Shaping a minibinder for an HTH domain-containing protein

The starting design is a minibinder of 66 residues and four helices, set against a target protein that contains a helix-turn-helix (HTH) domain. Every structure and binding outcome here comes from prediction, and none has been measured.

Target sequence: MGTFISTKGRYAIRFLIDLAEHADEERIPLKDVAERQKISLKYLETFMPSLVKAGLVSGSHGKGGGYSLLRSPSQIMIGTVLRVTEGSIATVACLENGGVECERAAYCKTLPMWRKLDSLITEYLDSVSLQDLIDGTSTEQAPCPFDILPEDSSQL

Starting binder sequence: DEREEILRIFRRYSHDELIEAVKTILRDNFGINPDEFDIESYSEEDLLEILEDMDFEDLASYMRSQ

The binder's second and third helices and neighbouring loops form most of the contact surface. Its Leu26, Ile32 and Phe37 gather around target Thr46, while its Tyr42, Asp46 and Ile50 lie against target Lys42. Binder Phe30, Ile50, Asp53 and Met54 surround target Tyr43, and binder Asp55 reaches target Ser6, Thr7 and Arg10. All changes are made in the binder, and each design is compared with the current lead, initially this starting design.

Q: Can you tell me whether Phe37Tyr with Asp55Phe damages the interface?

A: Yes, predicted binding suffers badly, and both changes are dropped. Loop residue Phe37 normally rests on target Thr46 and Pro49, while loop residue Asp55 hydrogen-bonds to the target's Thr7 backbone and forms a salt bridge with Arg10. The variant has no reliable bound structure. An added hydroxyl on a packing ring or the loss of a carboxylate could each be responsible.

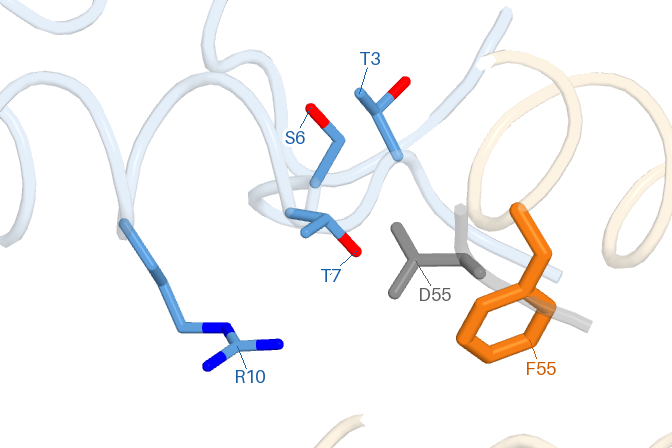
Asp55Phe beside target Thr3, Ser6, Thr7 and Arg10, with the old side chain gray, the new one orange and target residues blue. These views use one predicted model apiece and draw its polar contacts as dashes; only those that persist from model to model count as bonds in the text.

Q: How does Ile50Met affect the thermodynamic favourability of binding?

A: It is predicted to rise sharply, and this design becomes the current lead. In the third helix, methionine touches the same target residues as isoleucine, Lys42 and Tyr43, and binder Phe30 even loses its backbone hydrogen bond to target Lys8. The contacts alone do not explain the gain. Perhaps the longer, unbranched side chain fits better between the lysine's hydrocarbon stem and the tyrosine ring.

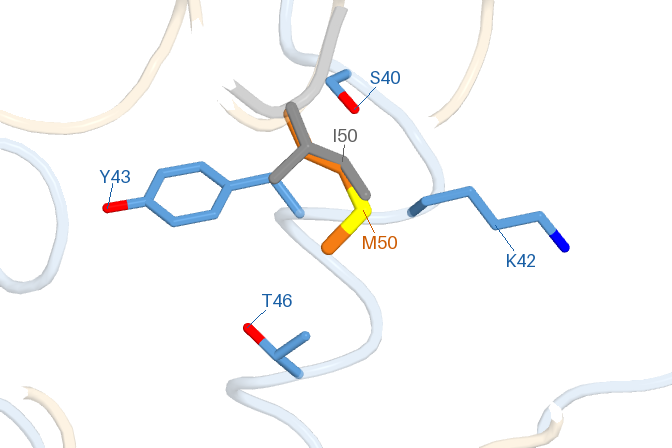
Ile50Met with target Ser40, Lys42, Tyr43 and Thr46.

Q: With Leu26Val and Glu52Gln, does the binder become less sticky toward the target?

A: Yes, far less sticky in the prediction, so the lead stands. Leu26 reaches target Thr46 from the second helix, and the shorter valine loses that contact. Position 52, in the third helix, has no lasting target contact either way. A new salt bridge from binder Asp55 to target Lys8 does not compensate. Lost packing is the likelier cause, though the changes are not tested separately.

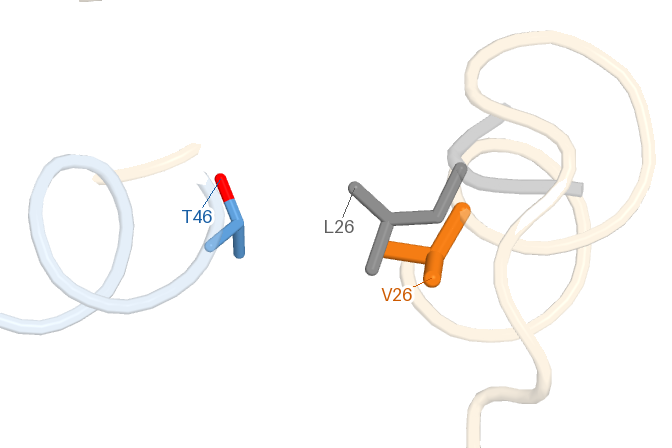
Leu26Val with target Thr46.

Q: Does Ile32Val reduce binding to the target?

A: Yes, it reduces predicted binding, and isoleucine stays. Ile32 sits in a loop against target Thr46, which valine, one carbon smaller, only grazes. This lone change suggests that the threonine needs close nonpolar cover.

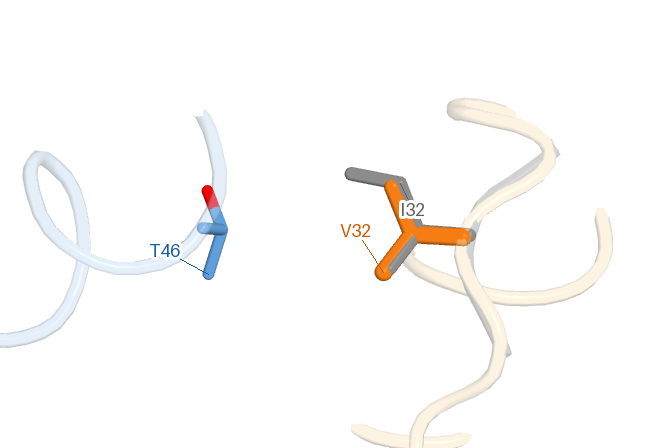
Ile32Val with target Thr46.

Q: Thinking about Phe30Gln with Asp53His. Worth it?

A: Probably, yes. A gain in binding is predicted, and both join Met50 in the current lead. In the second helix, Phe30 lay against target Lys8 and Tyr43. Gln30 still touches Tyr43, now hydrogen-bonds to it, and restores the backbone bond to Lys8.

In the third helix, Asp53 touched target Tyr11 and Tyr43 and formed hydrogen bonds with Thr7 and Ser40. His53 gives up those bonds, makes one to Tyr11, and nestles among Tyr11, Ile39, Ser40 and Tyr43. Binder Glu49 also settles against target Ser40. Tyrosines offer both a ring and a hydroxyl, so side chains that pack and hydrogen-bond plausibly suit them, but the credit belongs to the pair.

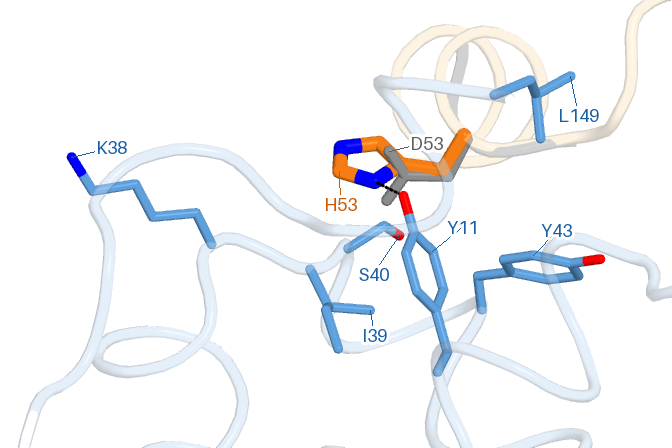
Asp53His with target Tyr11, Lys38, Ile39, Ser40, Tyr43 and Leu149.

Q: Does Asp46Glu weaken or strengthen the association?

A: Neither, according to the prediction, so the lead keeps aspartate. Both acids lie against target Lys42 from the third helix, and the extra length brings no new interaction.

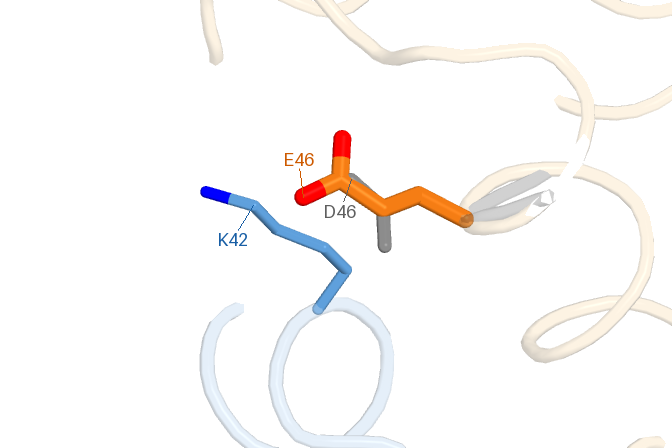
Asp46Glu with target Lys42.

Q: Would you say Glu49Asp harms the interface?

A: No, binding likely holds, and the lead is unchanged. The shorter acid still touches target Ser40 from the third helix. Nearby, binder His53 trades its hydrogen bond to target Tyr11 for one to the Lys38 backbone, suggesting some freedom in its choice of partner.

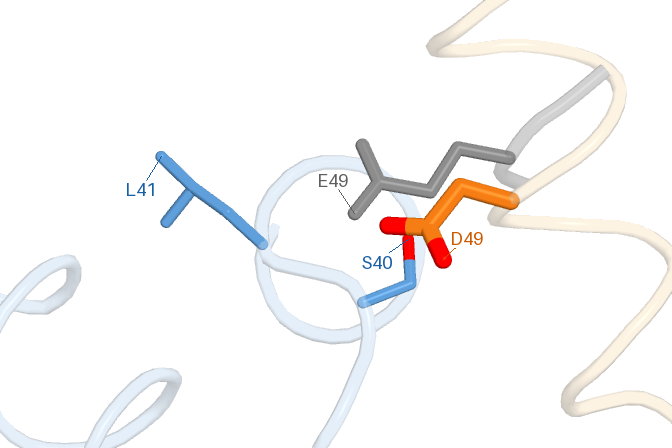
Glu49Asp with target Ser40 and Leu41.

Q: What does Glu40Ala do to the favourability of binding?

A: Computed binding is essentially unaffected, and the change is not kept. Neither side chain at this loop position stays in touch with the target, which probably explains why the charge is dispensable.

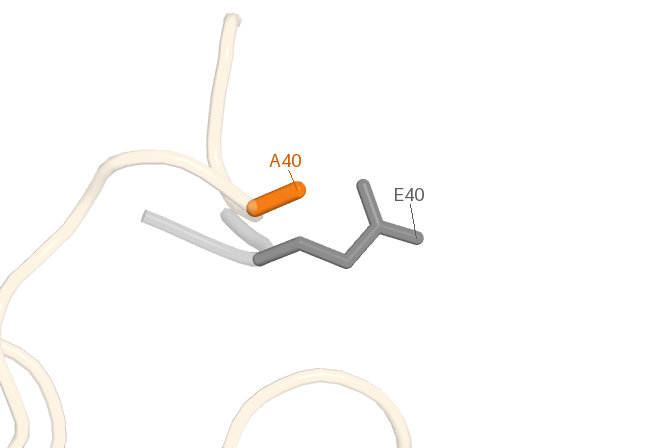
Glu40Ala, with no target residue near enough to draw.

Q: Does the binder lose stickiness with Asn29Gln?

A: No, it is predicted to be about equally sticky, so asparagine remains. Although this second-helix position adjoins binder Gln30, neither the shorter nor the longer amide engages the target steadily.

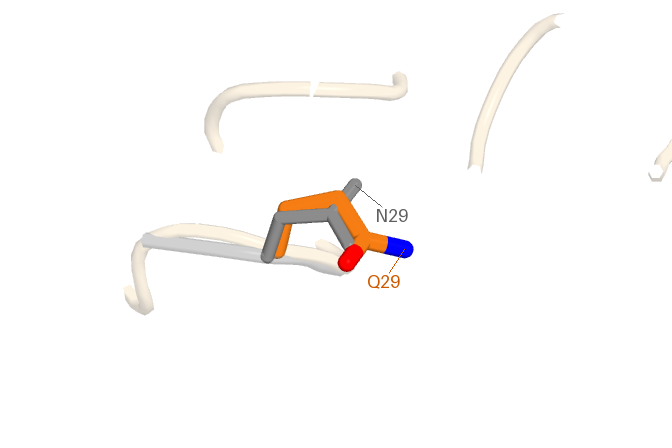
Asn29Gln, with no target residue close enough to show.

Q: Do Asp46Glu and Glu49Asp together reduce binding?

A: No, modelled binding holds, and neither is adopted. The two third-helix acids keep their respective target partners, Lys42 and Ser40, and binder His53 again switches its hydrogen bond from target Tyr11 to the Lys38 backbone. Together they are as neutral as they are apart.

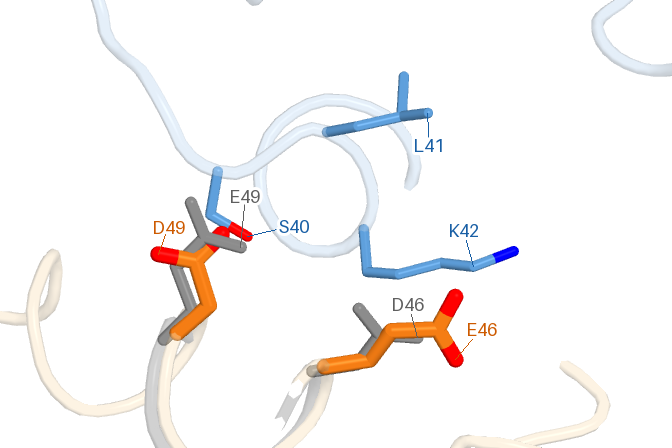
Glu49Asp and Asp46Glu with target Ser40, Leu41 and Lys42.

Q: Considering Tyr42Glu with His53Leu. Worth making?

A: Probably not; binding is predicted to fall steeply, and the lead stays. Binder Tyr42 normally lays its ring against target Lys42 from a loop, while His53 occupies the site beside target Tyr11 and Tyr43. No trustworthy complex emerges for the variant. Glutamate offers the lysine an opposite charge but removes the ring, and leucine cannot make histidine's side-chain hydrogen bonds. Either loss could matter.

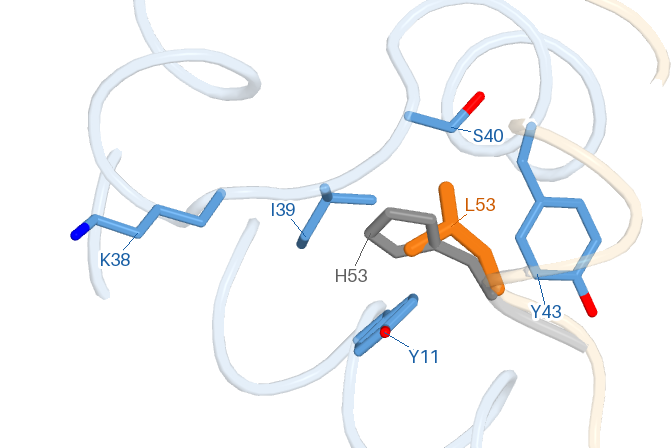
His53Leu laid onto the earlier design's pose, with target Tyr11, Lys38, Ile39, Ser40 and Tyr43.

Q: Does Leu7Met with Glu49Asp loosen or tighten the association?

A: It is expected to do neither, and the lead carries on. Binder position 7, in the first helix, has no regular target contact before or after. Asp49 still meets target Ser40. Binder His53 loses its bond to target Tyr11, this time without a replacement, so that particular bond appears dispensable.

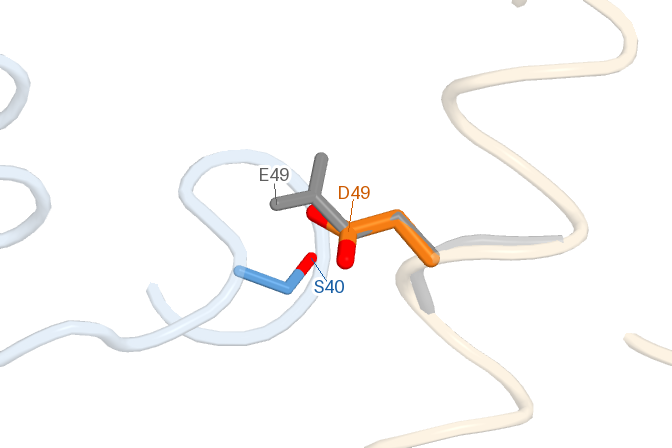
Glu49Asp with target Ser40.

Q: Can you say whether Phe37Leu with Asp55Leu damages the interface?

A: Yes, predicted binding suffers heavily, and both are set aside. In the lead, Phe37 covers target Thr46 and Pro49, and Asp55 touches target Ser6 and hydrogen-bonds to both the backbone and side chain of Thr7. With leucines in these loops, the binder finds no dependable placement. Leucine has neither the broad ring of one nor the polar tip of the other, but the blame cannot be divided.

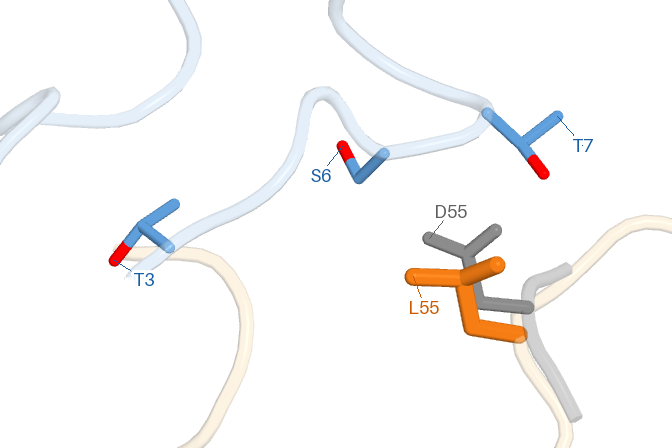
Asp55Leu with target Thr3, Ser6 and Thr7.

Q: How is the favourability of binding affected by Glu2Pro?

A: It stays about level in the prediction, and the change is left out. Neither residue holds a target contact. Proline often disrupts helices, but is probably tolerated here because it sits at the very start of the first one.

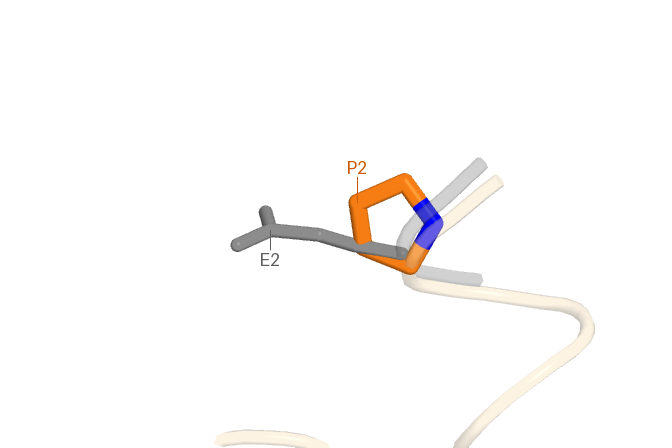
Glu2Pro, with no target residue in drawing range.

Q: With Glu36Ser and Asp55Phe, does the binder become less sticky?

A: Yes, it is predicted to be less sticky, so neither is kept. Loop residue Glu36 only brushes target Pro49, and serine loses that touch. Phe55 still meets target Ser6 and bonds to Thr7 through its own backbone, but its ring cannot reproduce aspartate's side-chain hydrogen bonding. Binder His53 exchanges its bond to target Tyr11 for backbone-mediated ones with Thr7 and Lys38.

Losing the aspartate is the more plausible cause, though it is not isolated. Since Phe55 permits a bound structure here, Phe37Tyr may have contributed to the first design's larger drop, although the lead has changed since then.

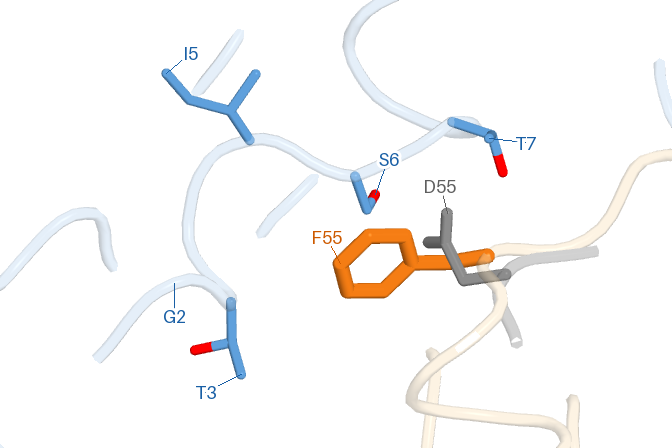
Asp55Phe with target Gly2, Thr3, Ile5, Ser6 and Thr7.

Q: Does Asn29Leu with Glu49Asp reduce binding?

A: No, computed binding holds, and the lead remains. Leucine at 29 engages the target no more than asparagine does, and Asp49 stays against target Ser40. Binder His53 again swaps target Tyr11 for the Lys38 backbone as its hydrogen-bond partner, and binder Ile32 gains contact with target Phe47, without apparent benefit.

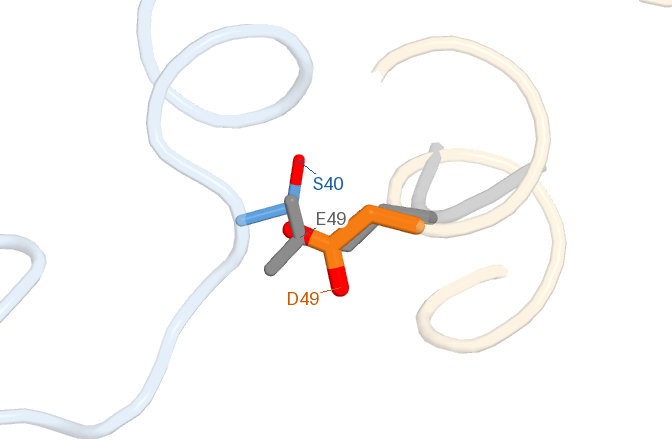
Glu49Asp beside target Ser40.

Q: Thinking about Gln30Glu. Worth it?

A: Not for binding; no real difference is expected, so glutamine stays. Glutamate preserves the backbone bond to target Lys8 and both the packing and hydrogen bond with Tyr43. Shape and the ability to accept a hydrogen bond seem to matter more here than charge.

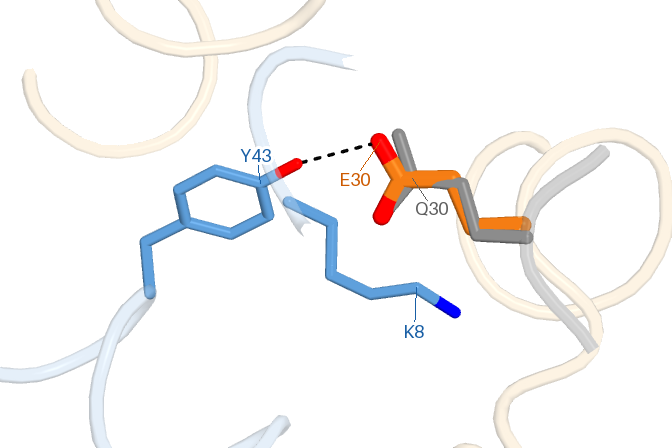
Gln30Glu with target Lys8 and Tyr43.

Q: Does Glu44Asp with Ser61Ala weaken or strengthen the association?

A: Neither, by prediction, and they are not carried forward. These positions, in the third and fourth helices, lack sustained target contact before and after, consistent with their small effect.

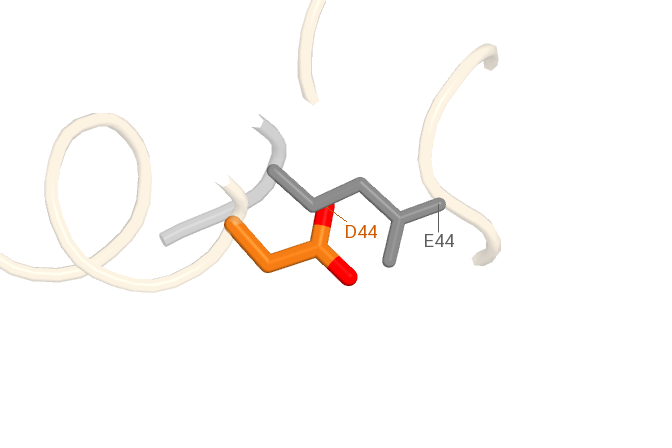
Glu44Asp, with no target residue close enough to draw.

The best design overall carries Phe30Gln, Ile50Met and Asp53His. It is predicted to bind far better than the starting design, with a confidently modelled interface.

Final binder sequence: DEREEILRIFRRYSHDELIEAVKTILRDNQGINPDEFDIESYSEEDLLEMLEHMDFEDLASYMRSQ

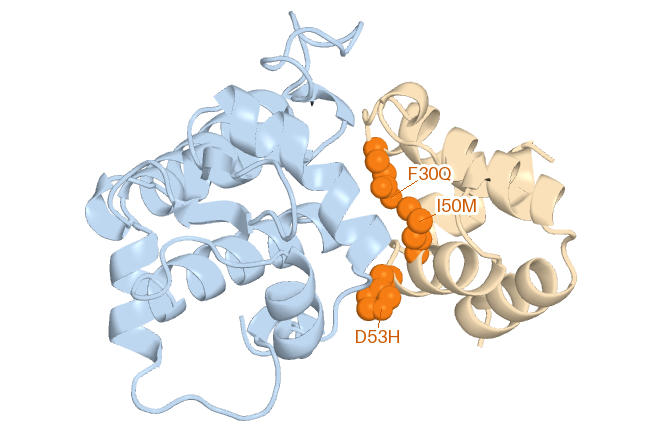
The whole final complex, with the target pale blue, the binder pale orange and side chains that differ from the start as orange spheres.

Against this target, the predictions favor a flexible nonpolar methionine at binder position 50, against target Lys42 and Tyr43, which is the clearest single gain. Around target Tyr43 and Tyr11, they favor side chains that both pack and hydrogen-bond: glutamine or glutamate at 30, together with histidine at 53. Around target Thr46, they favor full-sized hydrophobic residues, namely binder Leu26, Ile32 and Phe37. They also support keeping binder Tyr42 against target Lys42 and binder Asp55 at target Thr7, although among these positions only 32 is shown to lose out by a lone change.

The predictions argue against trimming the side chains around target Thr46, or putting purely nonpolar ones at binder positions 53 and 55. Either acid serves at 46 and 49, and the changes tried at 2, 7, 29, 40, 44 and 61, which make no lasting target contact, offer no predicted gain.